# Substitutions in a minibinder against a DUF4194 domain-containing protein

A loop histidine, able both to pack against side chains and to form hydrogen bonds, stood out at the edge of a site rich in phenylalanine and tyrosine. The site belonged to the target, a DUF4194 domain-containing protein from Pseudomonadota, possibly represented here by a single domain. All complexes were computed models, and all binding outcomes were predictions drawn from them, not measurements.

Target sequence: MESRNKRPLYFISGEDFYFIAYSILLTLELLGGSPRRIKDHRKFAYLIQFLNDARLIDILDRTQAQRRANPVDRELLFSSYTTAELHKREVFKVLFSLRRRGFVSIERTDTAEVLDITLLAAALPEGFFKSDHFDEERLNAANLKRIISRISTLNFDTLLERLYMDRGVRVWAA

Starting binder, 76 residues: MTEMERIVAYYTKEIKKTKAELKRVKKAASENGNNKELKQKAIRLFLKAFKLYMEMLDQLMEVDKRLRAANKLPPN

Predicted complex (target, then binder):
């Protein structure tokens, strides 16, 4: 009930900016593979939801056998989808702020609106990712990688299919 | 001590203080059944440390910009 009665965690304010910024960097570190690179910047808004919410990971885990999620689980997944949709513009702005500070590099692709993002860890403080206060997020990332192959390189539409539509959650155009 | 050195010294000190408080709060959370309020406080303290680090970088970049202009270096 608490989460249902709150404004979205990612609604822009000064502290929300730093949460989004850290979440992007953590996503690259944990889900970007050896290159620490994620193809297609649109993935971040959605991956951040799963990285920060073990309940979403639990749903994916128990529905791996192509089982439709129950109604309560579908509501939670859909809520995460709508939250990501509401934040995607701000995630985009934060990505460019991180590039300006030298924390990421951004490569334009042949599709002008699709950007590939690489972590530039040398600009971060020593031990930035070694803190244990995000152990839950590290576990979520490990579980997500076990459930969904090649997160960093698979097509964006395929990622949405794996996260939502395969579990019976219809997203906007569906 | 240069302006850049003063900026680094100030923010390093504030970050260290914030990380020390973070360590205490994380210990308290684990000793109290991973209390939800204490865990959220730990996340806010980590983000405060990250905010301080980013503010330091912003100030260093501004000082660098002023020094390059004062030395009449070409733009870019």
């Amino acid at each position: 009930m608490e989460s249902r009665n709150k404004r979205p965690l990612y609604f822009i304010s000064g502290e929300d900016f730093y949460f989004i910024a850290y979440s992007i960097l953590l996503t690259l570190e944990l889900l970007g593979g050896s290159p620490r690179r994620i193809k297609d910047h649109r993935k971040f808004a959605y991956l951040i939801q799963f990285l920060n919410d073990a309940r979403l990971i639990d749903i994916l885990d128990r529905t791996q056998a192509q089982r439709r999620a129950n109604p309560v689980d579908r509501e939670l997944l859909f809520s995460s989808y709508t939250t990501a949709e509401l934040h995607k513009r701000e995630v985009f702005k934060v990505l460019f702020s991180l590039r300006r500070r030298g924390f990421v590099s951004i490569e334009r692709t042949d599709t002008a609106e699709v950007l590939d993002i690489t972590l530039l860890a040398a600009a971060l403080p020593e031990g930035f990712f070694k803190s244990d206060h995000f152990d839950e997020e590290r576990l979520n990332a490990a579980n997500l990688k076990r459930i969904i192959s090649r997160i960093s390189t698979l097509n964006f539409d395929t990622l949405l299919e794996r996260l939502y539509m395969d579990r019976g959650v219809r997203v906007w155009a569906a | 001590m240069t302006e850049m050195e003063r900026i680094v010294a100030y923010y390093t000190k504030e970050i260290k203080k914030t990380k020390a408080e973070l360590k205490r709060v994380k210990k308290a959370a684990s000793e109290n059944g991973n209390n939800k309020e204490l865990k959220q406080k730990a996340i806010r303290l980590f983000l405060k440390a990250f905010k301080l680090y980013m503010e330091m970088l912003d100030q260093l970049m501004e000082v660098d910009k002023r020094l390059r202009a004062a030395n009449k270096l070409p733009p870019n």

The binder's second helix lay across the aromatic site, while its first helix met target D132 and H133. Every substitution was made in the binder, and each round was compared with the parent sequence, the best design up to that point.

## Round 1: Y53→W

Binder Y53 rested against target F103 and P125 and hydrogen-bonded to the backbone of target A123. Tryptophan in its place was predicted to weaken binding and was not kept. No reliable pose emerged, but the larger ring, lacking a hydroxyl, probably could not reproduce that bond.

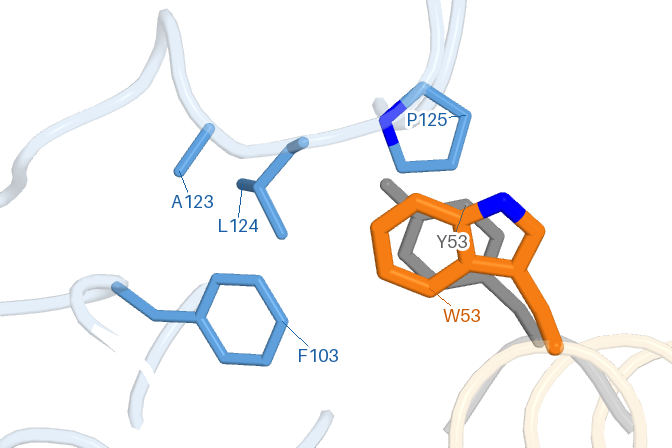
Y53→W beside target F103, A123 and P125, with the old side chain in gray, the new one in orange and target residues in blue. Each close-up shows one of several predicted models, with close polar atoms joined by dashes; the text counts only contacts that most of the models share.

## Round 2: L47→I, F50→L and M54→R

Binder L47 touched target F19, F50 sat among target Y18, A21, Y22, L25 and F128, and M54 met target F17, Y18, R101 and F103. The predicted effect of replacing all three was strongly negative, so the parent sequence stayed. The variant could not be placed with confidence. Loss of the ring at 50 or a positive charge near target R101 may have hurt, but their shares could not be separated.

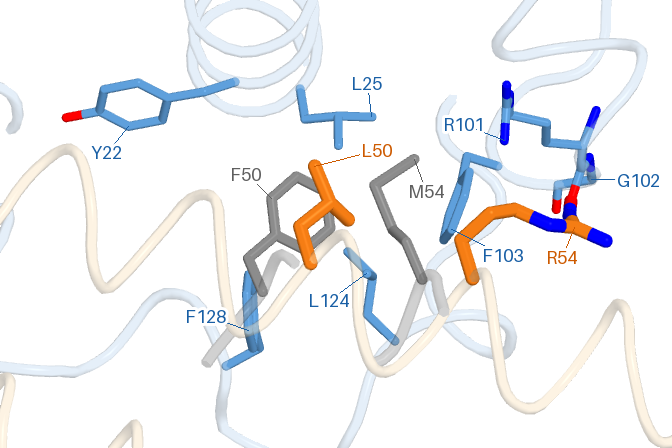
F50→L and M54→R among target Y22, L25, R101, F103 and F128.

## Round 3: F46→Y

The ring of binder F46 lay against target Y22, F128, S131, H133 and F134. Adding a hydroxyl left predicted binding about the same, and phenylalanine was retained. Y46 hydrogen-bonded to the backbone of target F128 and still touched H133 and F134, but no longer Y22 or S131. The new bond may have merely offset the lost packing.

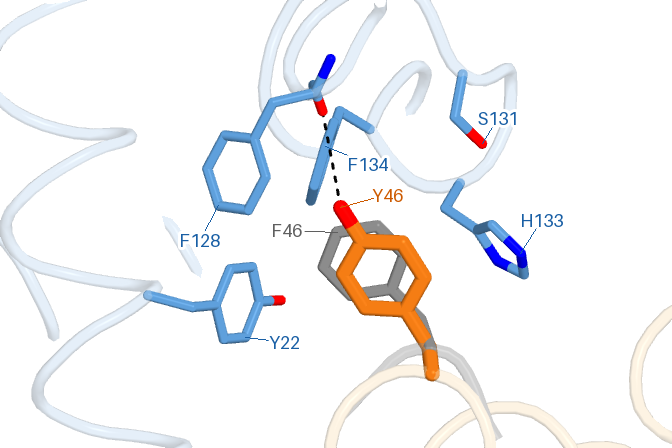
F46→Y with target Y22, F128, H133 and F134.

## Round 4: K26→N, K36→H and F46→H

On the first helix, binder K26 formed a salt bridge with target D132 and leaned on H133. On the second, K36 had no steady partner and F46 sat in the target's aromatic cluster. With all three substituted, the modelled interaction got weaker, and the set was dropped. Its pose was uncertain; the missing charge at 26 and the more polar ring at 46 were both plausible costs.

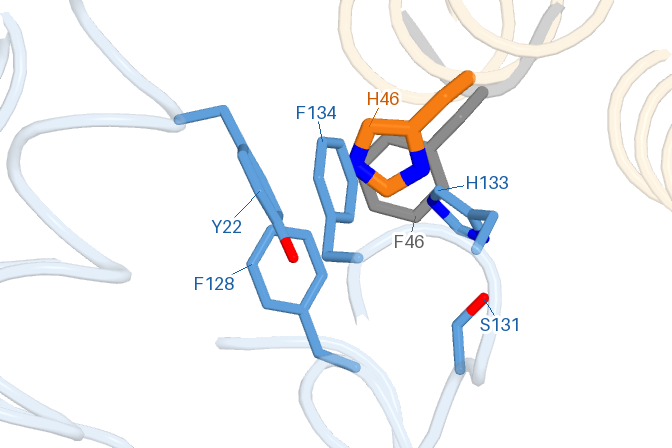
F46→H, laid onto the earlier design's pose, near target Y22, F128, H133 and F134.

## Round 5: L47→Y

Tyrosine replaced binder L47, which had contacted target F19. The predicted effect was negative, and leucine stayed. There was no dependable model of the new contacts, though a rigid, bulkier ring may have fitted poorly against the target helix.

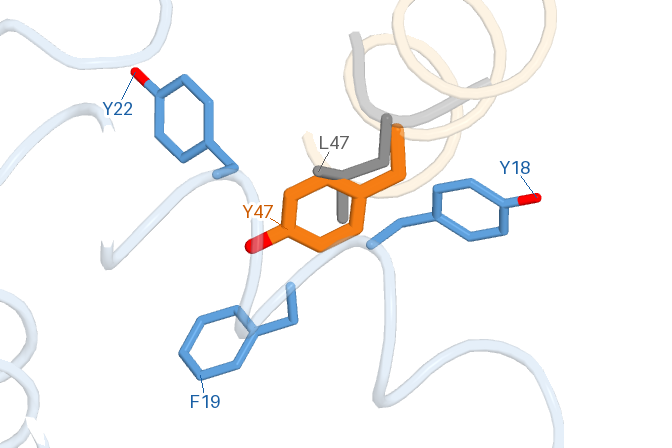
L47→Y facing target Y18, F19 and Y22.

## Round 6: Y53→F

This substitution removed only the hydroxyl of binder Y53, the residue bonded to the backbone of target A123 and lying against F103 and P125. It was predicted to weaken binding and was set aside. Although the pose was unresolved, so small a change suggested that the hydrogen bond mattered in its own right.

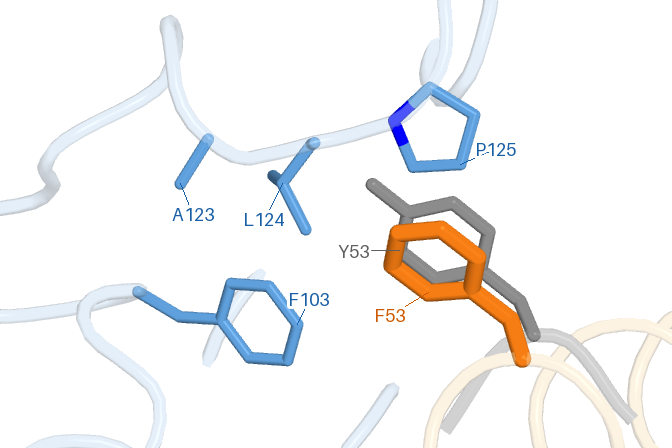
Y53→F next to target F103, A123 and P125.

## Round 7: K36→Y, F46→M and Y53→V

Binder K36 made no lasting contact, whereas F46 met the target's rings around F134 and Y53 reached target F103, A123 and P125. The modelled interaction became much weaker, leaving the parent sequence in place. No trustworthy pose was found. Removing two interface rings together was a likely cause, though no single substitution could be blamed.

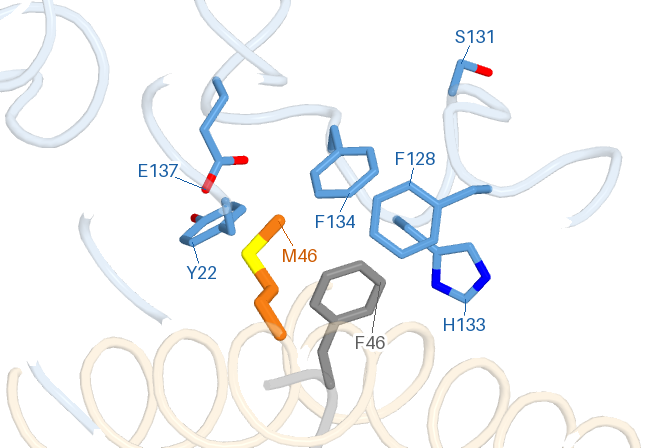
F46→M amid target Y22, F128, H133 and F134.

## Round 8: S30→K

Binder S30, on the first helix, had no steady contact with the target. Lysine there was predicted to strengthen binding, and K30 entered the parent sequence. It had no steady partner in this model either, so the contacts did not explain the gain. Lysine's greater tendency to form a helix was one possibility.

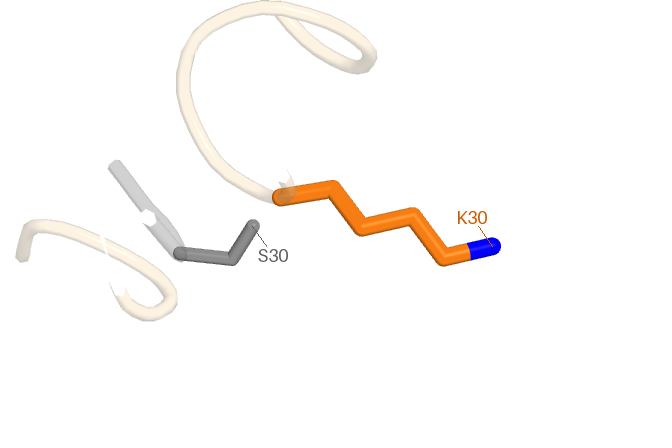
S30→K, with no target residue close enough to be drawn.

## Round 9: Y53→E

Glutamate took the place of binder Y53, the neighbour of target F103, A123 and P125. This was predicted to weaken binding greatly, and tyrosine remained. The complex had no reliable pose. A carboxylate offers neither a ring nor a hydrogen-bond donor, so it probably lost both of tyrosine's roles while bringing charge to a nonpolar patch.

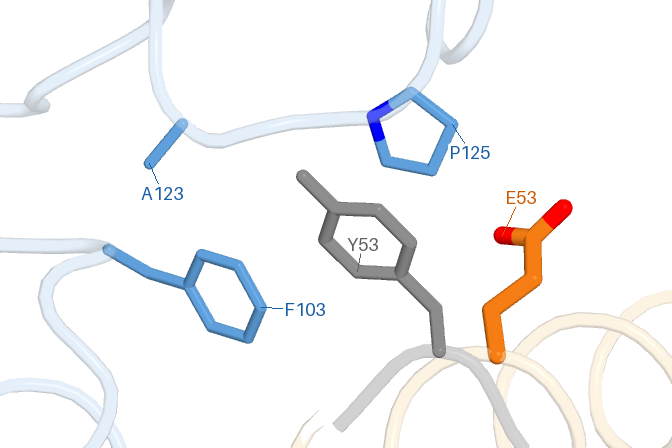
Y53→E alongside target F103, A123 and P125.

## Round 10: K19→M, K26→L and M54→V

Binder K19 had no regular partner, K26 paired with target D132, and M54 touched target F17, Y18, R101 and F103. The combined predicted effect was positive, and all three substitutions were carried forward.

M19 made no steady contact, L26 traded the salt bridge for packing against target H133, and V54 kept target Y18, R101 and F103 but not F17. Relative to the parent sequence, binder F50 gained contact with target Y18, and binder D58 lost a salt bridge to target R100. Better nonpolar packing may have outweighed the lost charge pairs, but no substitution was tested alone.

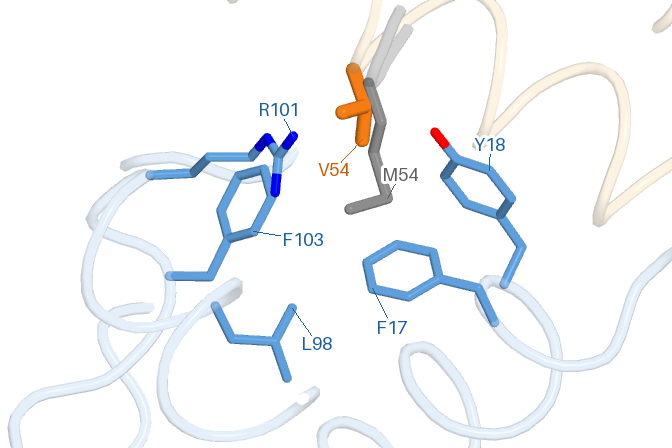
M54→V surrounded by target F17, Y18, R101 and F103.

## Round 11: K39→R, I43→A and F46→H

Along the second helix, binder K39 grazed target E136, I43 brushed target Y22, and F46 pressed against target Y22, F128, H133 and F134. The modelled interaction weakened, and none of the three was kept.

R39 formed a salt bridge with target E136, as did binder K51 with target E15, while A43 only just reached target H133. H46 kept the old ring's neighbours and hydrogen-bonded to target Y22 and H133. The added polar contacts apparently did not repay the loss of hydrophobic bulk, perhaps because polar groups must shed water to pair.

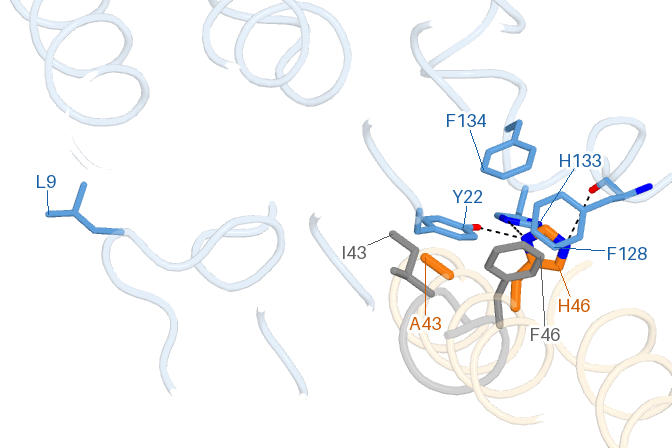
F46→H and I43→A with target L9, Y22, F128, H133 and F134.

## Round 12: K39→T, L47→N and V54→L

Binder K39 lightly touched target E136, L47 now lay across target Y18, F19 and Y22, and V54 met target Y18, R101 and F103. Together the substitutions were predicted to weaken binding sharply and were discarded. The pose was undetermined. Polar asparagine facing aromatic rings was a reasonable suspect, although the other two changes could have contributed.

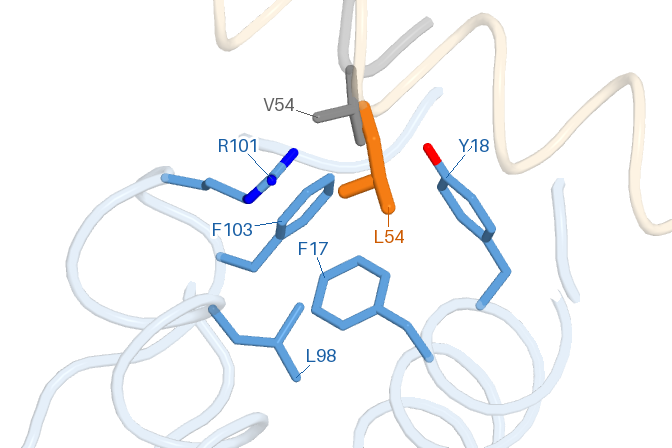
V54→L near target F17, Y18, R101 and F103.

## Round 13: F50→W

Binder F50 occupied the pocket lined by target Y18, A21, Y22, L25 and F128. Enlarging it to tryptophan had a negative predicted effect, so phenylalanine stayed. W50 hydrogen-bonded to the backbone of target Y18 and reached F103 and L124, but left Y22. Binder L47 also lost target Y22, and binder V54 lost target F103, suggesting that the larger ring pried its neighbours away.

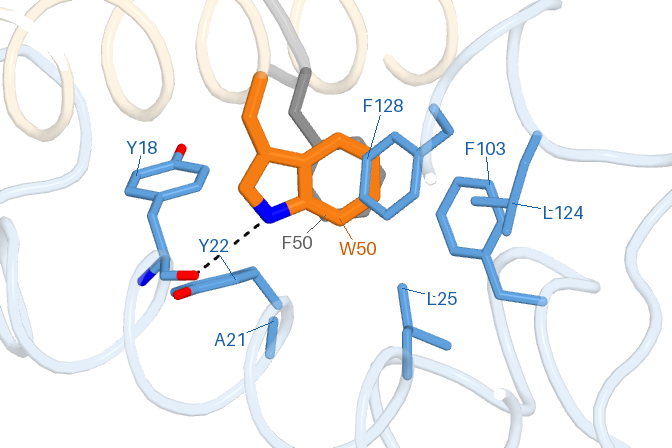
F50→W among target Y18, Y22, F103, L124 and F128.

## Round 14: D58→Y

Farther along the second helix, binder D58 formed a salt bridge with target R101. With tyrosine there, the modelled interaction got far weaker, and aspartate was retained. No dependable pose was obtained, but loss of the charge pair was the simplest reading.

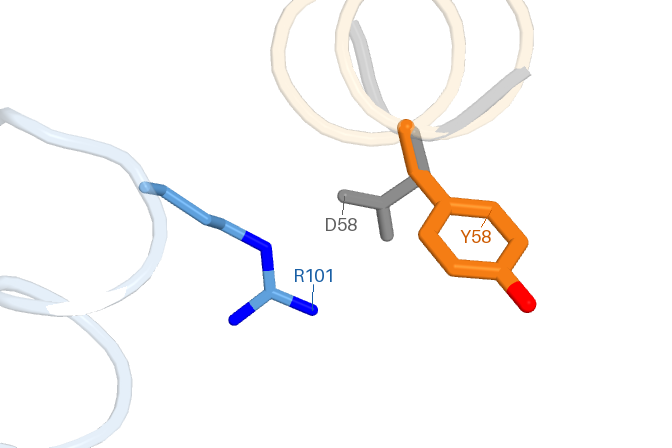
D58→Y, laid onto the earlier design's pose, beside target R101.

## Round 15: L26→N, K39→N and F50→I

Binder L26 rested on target H133, K39 skimmed target E136, and F50 filled the aromatic pocket. A large negative effect was predicted, and the parent sequence was unchanged. With the binder's placement uncertain, reduced hydrophobic packing at 26 or 50 was only a tentative explanation.

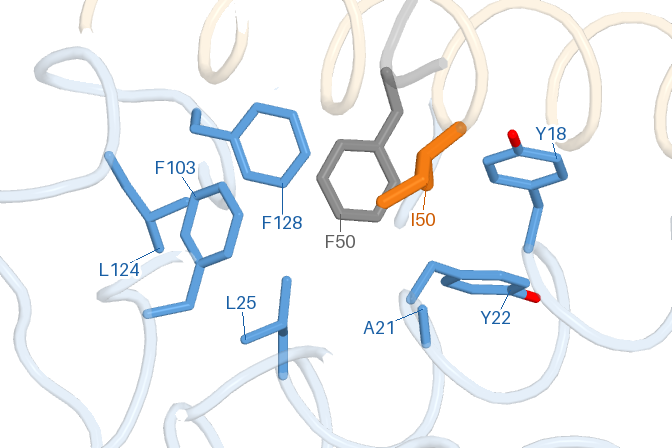
F50→I with target Y18, A21, Y22, L25 and F128.

## Round 16: F50→I

Here isoleucine alone replaced binder F50, which had touched target Y18, A21, Y22, L25 and F128. Binding was predicted to weaken greatly, and the variant was dropped. The pose was again unresolved, but this substitution sufficed for a large loss. Considered with the tryptophan variant, it suggested a pocket matched to a flat ring of phenylalanine's size.

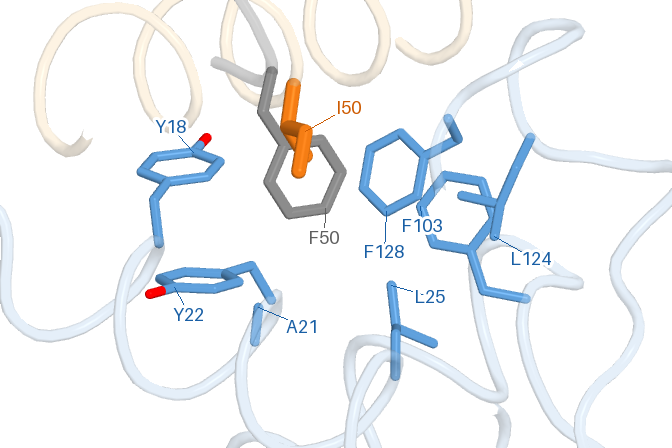
F50→I, laid onto the earlier design's pose, among target Y18, A21, Y22, L25 and F128.

## Round 17: L47→K

Binder L47 covered target Y18, F19 and Y22. Lysine made the modelled interaction much weaker and was not adopted. No convincing pose emerged; burying a charge at this hydrophobic contact was probably costly.

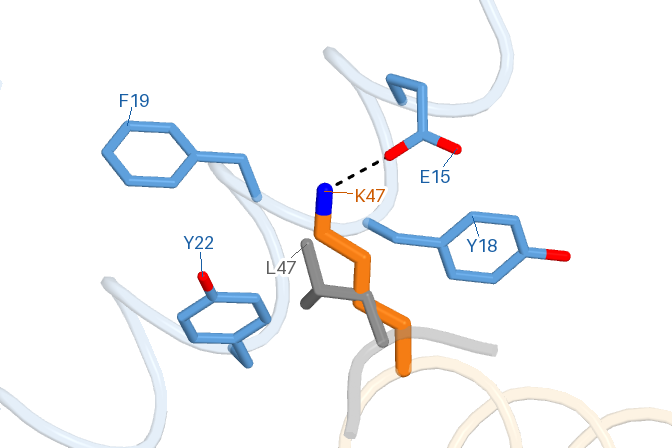
L47→K opposite target E15, Y18, F19 and Y22.

## Round 18: L22→S

Binder L22, on the first helix, made only glancing contact with target H133 in the parent sequence. Serine was predicted to strengthen binding greatly and was kept. S22 hydrogen-bonded to target H133, while binder I43 gained contact with target F134 and binder F46 lost target F128. The small hydroxyl side chain probably suited the histidine better than a loosely placed leucine had.

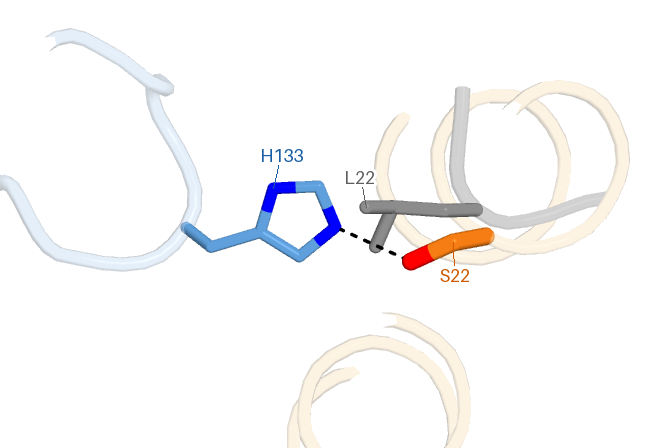
L22→S beside target H133.

## The resulting design

The design from round 18 was the best overall, with predicted binding far stronger than at the start. It carried K19→M, L22→S, K26→L, S30→K and M54→V.

Final binder: MTEMERIVAYYTKEIKKTMAESKRVLKAAKENGNNKELKQKAIRLFLKAFKLYVEMLDQLMEVDKRLRAANKLPPN

Its interface was modelled with confidence and included salt bridges from binder K30 to target D132 and from binder K39 to target E136.

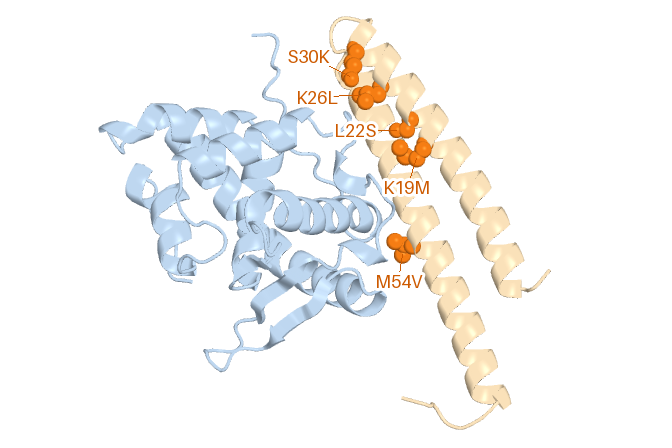
The whole final complex, with the target in pale blue, the binder in pale orange and side chains that differ from the start as orange spheres.

## What this target wanted from a binder

The predictions favored a hydrophobic face on the binder's second helix: phenylalanine at 50 in the pocket by target Y18, Y22 and F128, leucine at 47 over target F19, and phenylalanine or tyrosine at 46 beside target H133 and F134. They also favored tyrosine at 53, bonded to the backbone of target A123, and aspartate at 58, paired with target R101. Valine at 54 and leucine at 26 were supported only as part of a combination. On the first helix, serine at 22 facing target H133 and lysine at 30 were each favored on their own.

The predictions went against any tested replacement of binder L47, F50, Y53 or D58, and against the combinations containing histidine or methionine at 46. Extra hydrogen bonds brought no predicted gain where they came with a bulkier or more polar ring in the aromatic core.